Q: How can a binder grip a surface that mixes greasy helical side chains, scattered charges and a strand with backbone groups available for hydrogen bonding? That is the problem posed by this site on a bacterial FAS1-like dehydratase domain-containing protein.

The target is: MIDRSFIGHVFDPFTVEVEKGRIRFFARTIGETNPVFTDEAAARAAGYASLPLPPTQLFCLEMDGPDPFLFFNRLGLDFARLLHGEQSFAYQRVVCAGERLTFTQTVADIYDKKNGALEFVLRETAVDDEAGRRVADLKSTLVIRNG

The starting nanobody is: EVQLVESGGGLVQAGGSLRLFCAASGFTSDNYRSAWLRQAPGKRREWVADIYSDGNKYYADSVKDRFTISRDNAKNTVSLQMNSLKPEDTAIYFCARMEYTVRPRPVPSVKFEIYWGQGTQVTVSS

Backbone model:
């Protein structure tokens, strides 16, 4: 059982640069065919400063911190018991390649169902630009099986 | 119907090398994260390496610079090259795969489910 005293814990922030190569790779991986995500000239013609970040790629970038396992290790999460999860992305604006984004993760909630057989961890992540302006809010639910 | 099968384990002398393979079948998408984990006798299963759907790779400190994870989307395999093996690398090695489903609307979201292989034994002798 995960220690409920972690509810409200704020992890140290980390910064990730949004890289063109990663955008191109991710777009091809998910079958995205809109050329704005792979062709910089097409992106600029559409009014972007560079390749726009596909809306769901922040999931990958959030794992890019200097210690990508800190969240799991601090909570004592057994990766072998992780069943599934979901993450949503509420953007304030489009992010483009070349930006540097700062991620701040907070444990929003920890609860169980089925008498402790399933545990749920809710994580909220604030994503801010170099000027400190909010770019996106991420909400994640992780489901752990204890049974 | 979906399946992950590890192979390539065996007995090797300290300082030697092995390459593990994780063959996936029944999966239809390249949008996945794969990981290798290991379980030594009497210990918890520990994370070893990840490869993400955007191509980035991550390693546990205990294996950095000795192990290399890679993926071959055409063959639907993930591999772990293990060099400079030590007796403390002795474990059952498991592959795990996080399959992503992207929902771009009305609010962009990602769901994932985790699948596991049966494991392959690696034994490193002194």
């Amino acid at each position: 059982m995960i220690d409920r005293s972690f509810i409200g814990h704020v992890f140290d922030p980390f910064t990730v640069e949004v890289e063109k190569g990663r955008i191109r790779f991710f777009a091809r991986t998910i079958g995205e065919t809109n050329p704005v995500f792979t062709d910089e000239a097409a992106a600029r013609a559409a009014g972007y400063a560079s390749l726009p970040l596909p809306p769901t790629q922040l999931f990958c970038l959030e794992m890019d911190g200097p210690d990508p396992f800190l969240f799991f290790n601090r909570l004592g999460l057994d990766f072998a018991r992780l069943l599934h999860g979901e993450q949503s992305f509420a953007y304030q604006r489009v992010v483009c390649a070349g930006e540097r984004l700062t991620f701040t993760q907070t444990v929003a909630d920890i609860y169980d169902k089925k008498n402790g057989a399933l545990e749920f961890v809710l994580r909220e992540t604030a994503v801010d630009d170099e000027a400190g302006r909010r770019v996106a809010d991420l909400k994640s639910t992780l489901v752990i099986r204890n049974g | 119907e979906v399946q992950l099968v590890e192979s390539g384990g065996g007995l090797v002398q300290a300082g030697g090398s092995l390459r593990l393979f994780c063959a996936a079948s029944g999966f239809t998408s390249d949008n996945y994260r794969s990981a290798w984990l290991r379980q030594a006798p009497g210990k918890r299963r520990e994370w070893v390496a990840d490869i993400y759907s955007d191509g980035n790779k991550y390693y546990a400190d205990s294996v950095k610079d000795r192990f290399t994870i890679s993926r071959d989307n055409a063959k639907n395999t993930v591999s772990l090259q293990m060099n400079s093996l030590k007796p403390e690398d002795t474990a059952i090695y498991f592959c795990a795969r996080m399959e992503y489903t992207v929902r771009p609307r009305p609010v962009p979201s990602v769901k994932f489910e985790i699948y596991w292989g049966q494991g392959t034994q690696v034994t490193v002798s002194s």

A: The nanobody's third binding loop, CDR3, pairs with the target's backbone, while CDR2 meets target Arg22 and Asp64. Numbering is sequential along each chain and follows no antibody scheme. All structures and binding effects here are computed, and none has been checked by experiment.

Q: What do D50E, Y100I, S109R and F112Q do to the starting design?

A: They are predicted to impair binding severely. Originally, binder Phe112 rests against target Phe59, Leu82, His84, Gly85 and Leu142, and binder Tyr100 also meets that Phe59. Removing both CDR3 rings plausibly uncovers a hydrophobic patch, but the mutant has no reliable placement to confirm this.

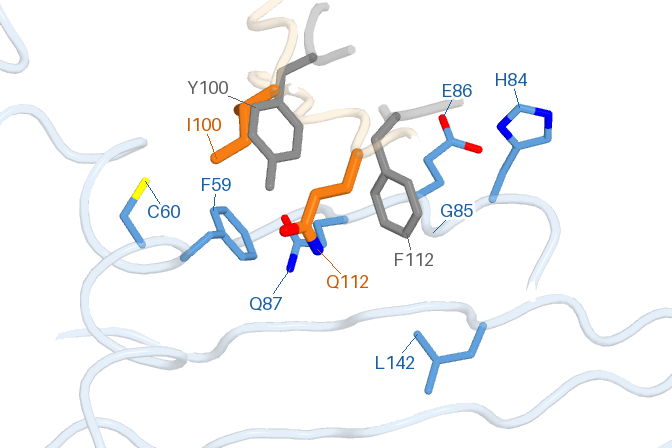
F112Q and Y100I near target Phe59, His84 and Leu142, with old side chains gray, new ones orange and target residues blue. Dashes in these pictures mark polar contacts in a single prediction; some don't hold up in repeat predictions, and the text doesn't count them.

Q: What about D54Y, G55F, Y100M and F112Q?

A: This design is also predicted to impair binding greatly, and its position is uncertain. Besides the same two rings, it removes binder Asp54, whose salt bridge to target Arg22 a neutral tyrosine cannot reproduce.

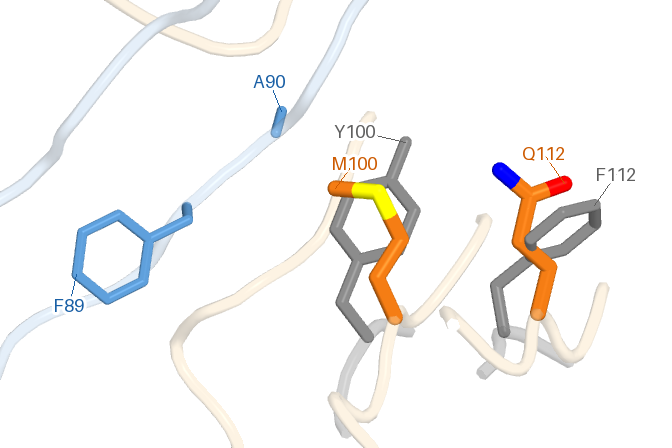
F112Q and Y100M with target Phe89 and Ala90, the old binder overlaid on the new pose.

Q: And D30I, S53D and P104R?

A: Predicted binding is about the same, so the start remains the running best. Binder Arg104 gains a salt bridge to target Glu32 and a hydrogen bond to the target Ile30 backbone. Binder residue 53 trades its backbone hydrogen bond with target Thr29 for contact with target Phe25. Gains and losses may cancel.

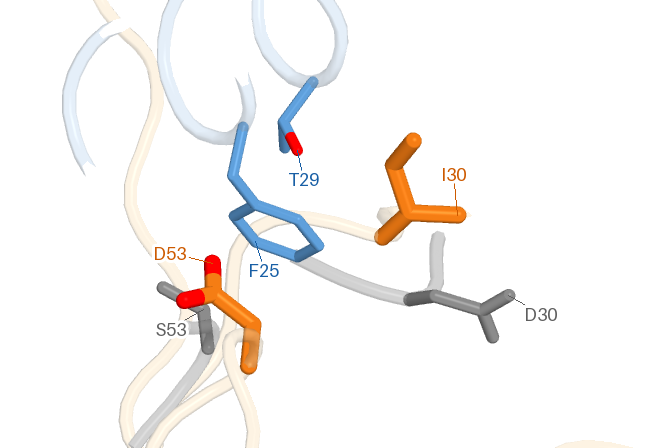
S53D and D30I near target Phe25 and Thr29, the old binder overlaid on the new pose.

Q: How do N31Y, R33V and Y58M fare?

A: They leave predicted binding essentially unchanged and are not kept. In CDR1, residue 31 shifts from target Ile30 to Thr29. Binder Met58 still touches target Asp64 without tyrosine's hydrogen bond, suggesting that this bond is dispensable.

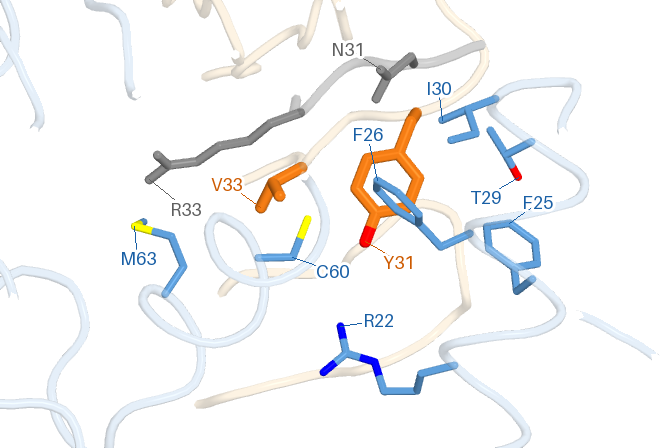
N31Y and R33V with target Thr29, Ile30 and Met63.

Q: What happens with R33I, D54Y, K111S and F112R?

A: A large impairment of binding is predicted, with no dependable arrangement of the complex. Binder Asp54 loses its charge, while arginine replaces binder Phe112 in largely nonpolar surroundings. Burying a charge is generally costly, though either change could contribute.

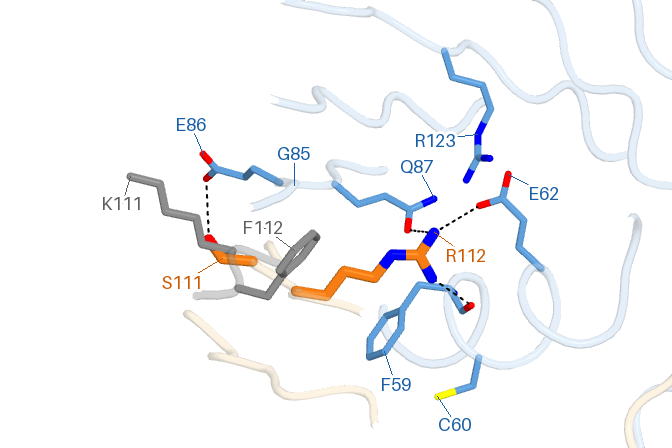
F112R and K111S with target Phe59, Gly85 and Glu86.

Q: And with A35G, Y52F, S109G and F112K?

A: These are predicted to impair binding sharply, leaving the new contacts uncertain. Lysine lacks the flat face of binder Phe112. Glycine in place of binder Ser109, which lies against target Ser88, may also loosen the paired stretch of CDR3.

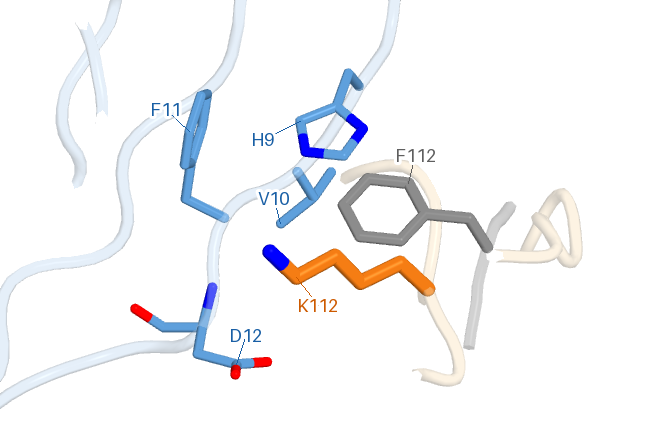
F112K with target His9, Val10 and Phe11, the old binder overlaid on the new pose.

Q: What comes of N31D, S53G, Y100P and V110A?

A: Binding is predicted to be heavily impaired, and no trustworthy pose emerges. Binder Val110 normally fits against target Thr56 and Phe89 while pairing with the target Gln87 backbone. Alanine would fill less space, and proline removes the aromatic ring of binder Tyr100, so lost packing is a reasonable guess.

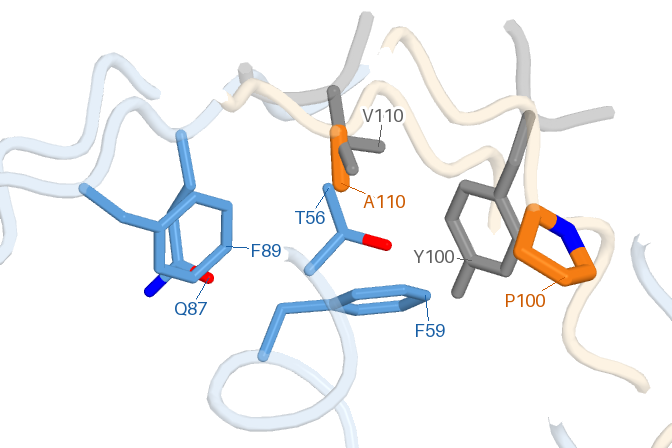
V110A and Y100P near target Thr56, Phe59 and Phe89.

Q: How about S53Y, Y58K and V110T?

A: The combination is predicted to impair binding severely. Threonine keeps the shape of binder Val110 but would bring a hydroxyl toward target Phe89. That polarity may be unwelcome, although without a credible pose the two CDR2 mutations remain suspects too.

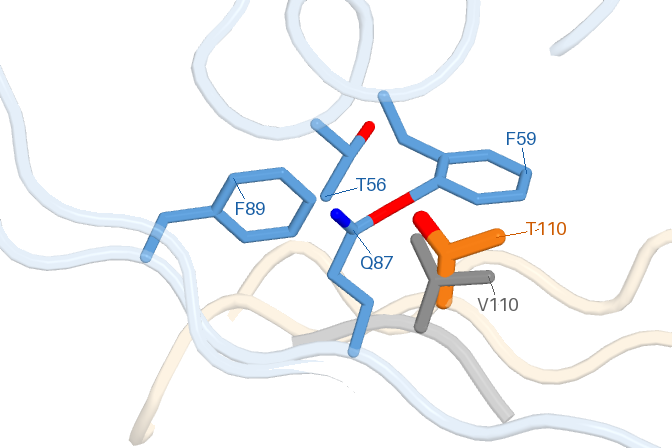
V110T near target Thr56, Gln87 and Phe89.

Q: What do D30R, S53F, P108I and I114Y bring?

A: Little change in binding is predicted, and the start stays the running best. Binder Phe53 spreads across target Phe26, Thr29, Ile30 and Cys60, and binder Ile108 adds target Thr56 while keeping its backbone pairing. However, binder positions 53 and 114 lose their hydrogen bonds to target Thr29 and Leu83, perhaps offsetting the extra packing.

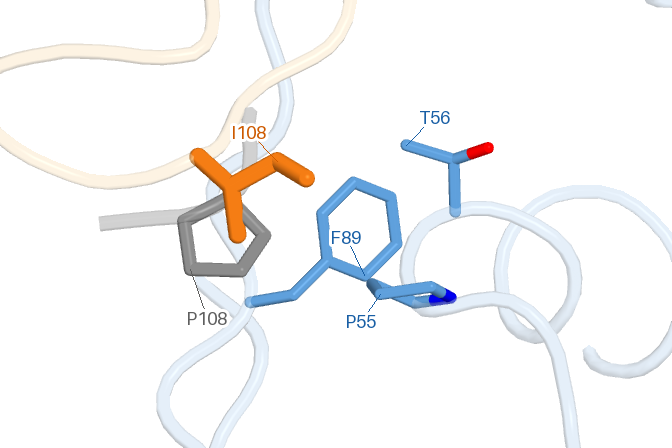
P108I beside target Pro55, Thr56 and Phe89.

Q: And Y52F, Y100N, S109G and F112L?

A: They are predicted to impair binding greatly, with no settled placement. Leucine keeps binder position 112 hydrophobic, so greasiness alone may be insufficient there. The simultaneous loss of binder Tyr100 prevents a firm conclusion.

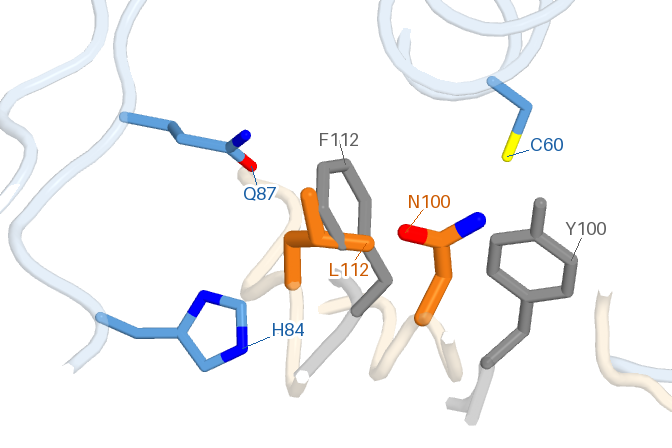
F112L and Y100N with target Cys60, His84 and Gln87, the old binder overlaid on the new pose.

Q: What about G55F, Y58N, P108F and F112N?

A: Again, predicted binding is badly impaired and the pose unreliable. A small amide is probably a poor substitute for binder Phe112. Binder Gly55, which only grazes target Phe25, might also lack room for a ring.

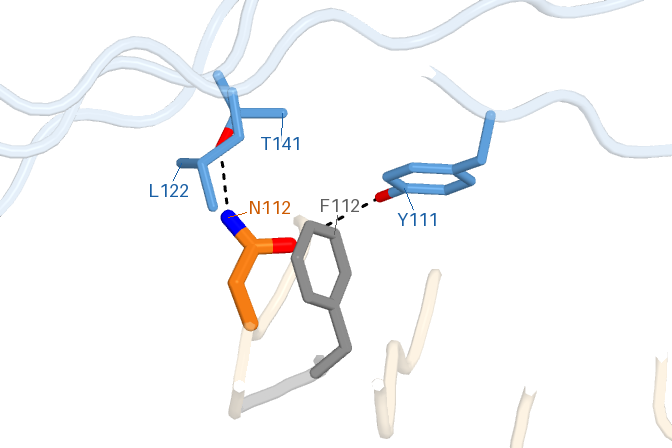
F112N with target Tyr111, Leu122 and Thr141, the old binder overlaid on the new pose.

Q: How does the design with S53D, N56S, V107G and S109T compare?

A: Its predicted binding is roughly level, so it is not carried forward. Binder residue 56 lets go of target Arg22, and binder residue 107 loses its faint contacts with target Ser88 and Phe89, apparently at little net cost. Binder Thr109 meets target Ser88 as serine does.

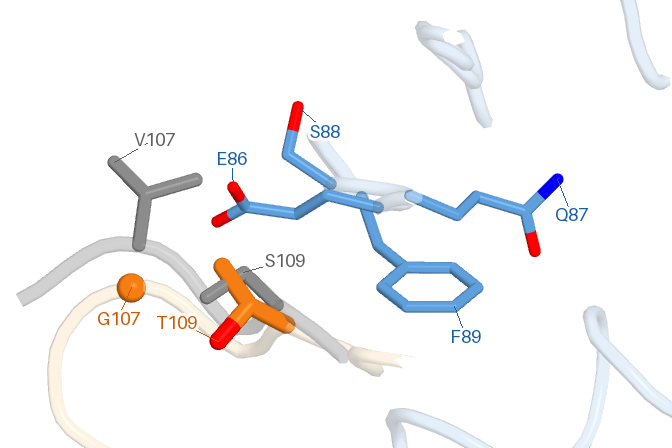
S109T and V107G along target Glu86, Ser88 and Phe89.

Q: What follows from Y58F, F112Y and I114V?

A: This design is predicted to improve binding and becomes the running best. Binder Phe58 gives up the hydrogen bond to target Asp64 but reaches target Pro68. Binder Tyr112 retains the ring and the backbone bond to target Gly85, though it loses target Leu142. Binder Val114 adds packing against target Leu83. Better nonpolar fit may explain the gain, but no single mutation can be credited.

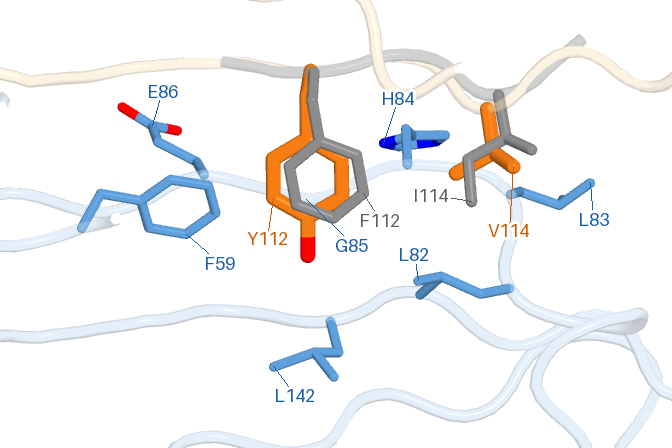
F112Y and I114V near target Phe59, Leu82, Leu83 and His84.

Q: On that background, what do F58Y, P104R, S109T and Y112F do?

A: They are predicted to improve binding further. Restored binder Tyr58 hydrogen-bonds to target Arg22 and Asp64, and binder Phe112 regains target Leu142. Binder Thr109 touches target Glu86 as well as Ser88, and its branched side chain may favor a strand shape. Binder Arg104 has no consistent contact here. The new running best is the start plus P104R, S109T and I114V.

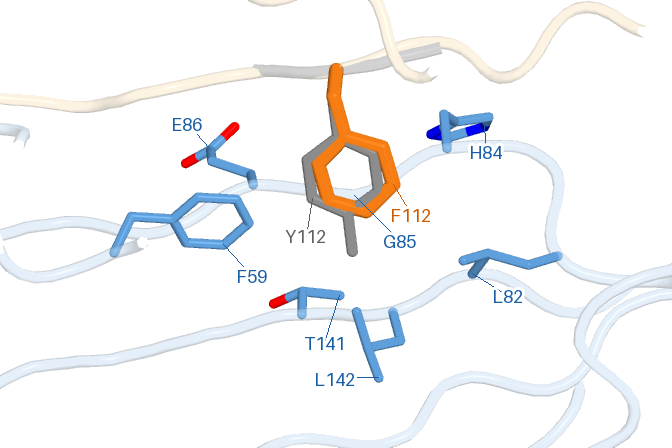
Y112F among target Phe59, Leu82, His84 and Leu142.

Q: What about D30I, M98R and V114I?

A: These are predicted to impair binding and are dropped. Binder Met98 lies against target Phe79, whereas arginine merely brushes target Met63. Binder positions 30 and 114 keep their partners, so losing that hydrophobic contact is the likeliest cause, although several CDR1 and CDR2 contacts also shift.

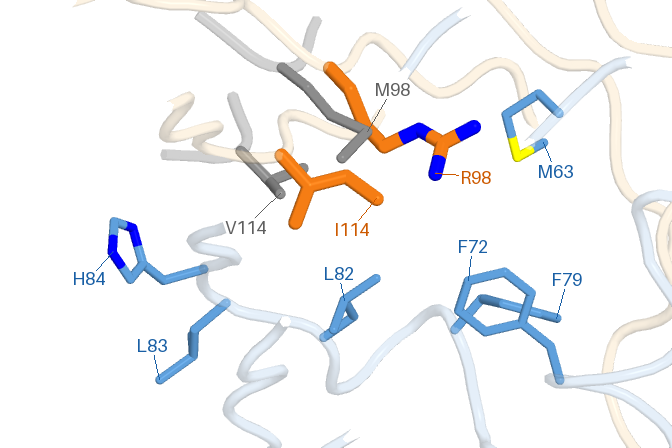
V114I and M98R with target Met63, Phe79, Leu82 and Leu83.

Q: And S53T, D54E, Y100H and E113P?

A: Severely impaired binding is predicted, without a reliable pose. Binder Asp54 sits among target Arg22, Phe26, Gln57 and Cys60, where the longer glutamate may fit poorly. Proline replacing binder Glu113, beside target His84, could distort the backbone pairing, and binder Tyr100 is lost too.

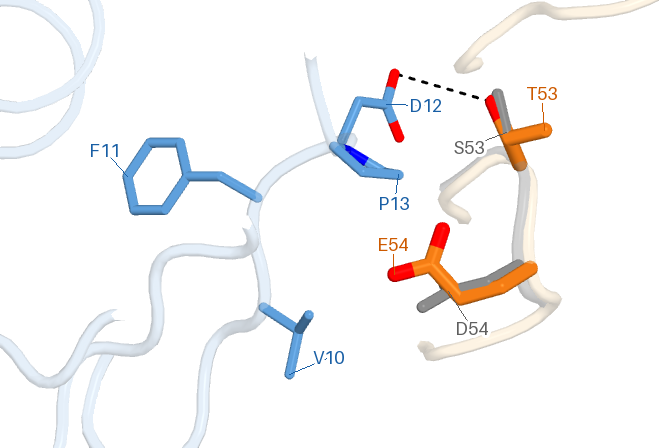
D54E and S53T with target Val10, Phe11 and Asp12, the old binder overlaid on the new pose.

Q: How do D30R, R33M, N56E and T109S turn out?

A: They are predicted to impair binding greatly. Binder Glu56 forms a salt bridge with target Arg22, but approaches negatively charged target Glu19 and loses asparagine's hydrogen bond to target Asp64. Binder Asp54 loses packing against target Gln57 and Cys60, and binder residue 109 loses target Glu86. Repulsion and poorer fit may outweigh the new bridge.

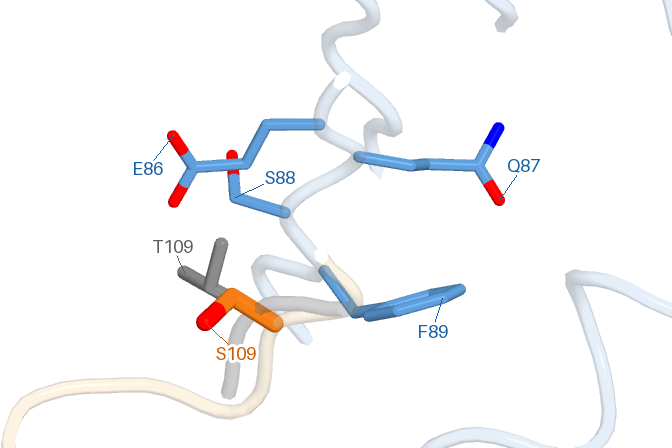
T109S beside target Glu86 and Ser88.

Q: What do Y52H, N56S, K57T and V114I do?

A: Together they are predicted to improve binding, giving a new running best. Binder His52 adds target Phe59 to its contacts with Cys60 and Met63, and binder Ser56 hydrogen-bonds to target Arg22. Binder Ile114 trades packing against target Leu83 for Phe79 while keeping its backbone bond. Binder Thr57 has no lasting contact. The smaller CDR2 residues may settle better, but their effect is not isolated.

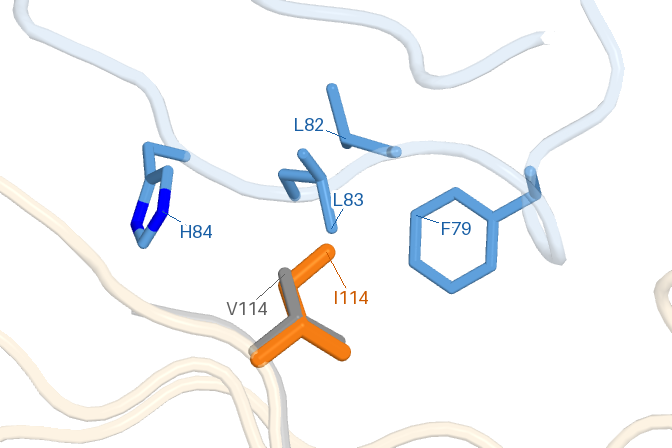
V114I near target Phe79, Leu82 and Leu83.

Q: Which design is best overall?

A: That one, which differs from the start by Y52H, N56S, K57T, P104R and S109T. It is predicted to bind far better than the start, with moderate confidence in the modeled interface.

Its sequence is: EVQLVESGGGLVQAGGSLRLFCAASGFTSDNYRSAWLRQAPGKRREWVADIHSDGSTYYADSVKDRFTISRDNAKNTVSLQMNSLKPEDTAIYFCARMEYTVRRRPVPTVKFEIYWGQGTQVTVSS

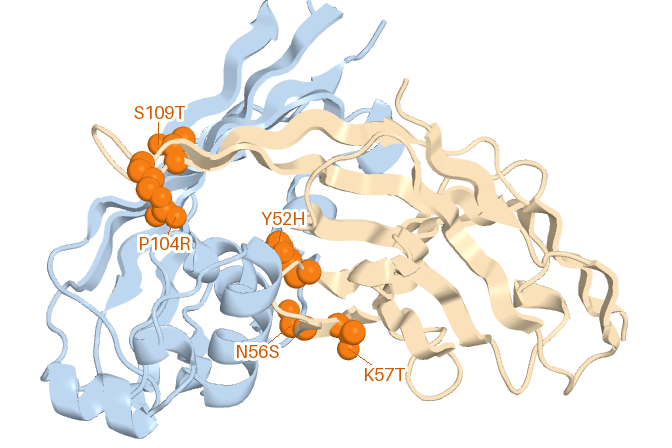
The final complex, with the target pale blue, the binder pale orange and side chains that differ from the start as orange spheres.

Q: What does this target want from a binder?

A: The predictions favor an extended CDR3 whose positions 108, 110, 112 and 114 pair with the backbone of target Phe89, Gln87, Gly85 and Leu83. The preferred binder side chains are phenylalanine or tyrosine at 112, valine at 110, and valine or isoleucine at 114, with Tyr100 and Met98 covering target Phe59 and Phe79. In CDR2, they favor Asp54 against target Arg22, a small neutral polar residue at 56, and rings at 52 and 58.

They argue against polar or charged nonaromatic residues at binder position 112, replacing binder Asp54, Tyr100 or Val110, arginine at binder position 98, and an acid near target Glu19. Because the mutations come in groups, each preference is an inference, and extra contacts alone do not guarantee better predicted binding.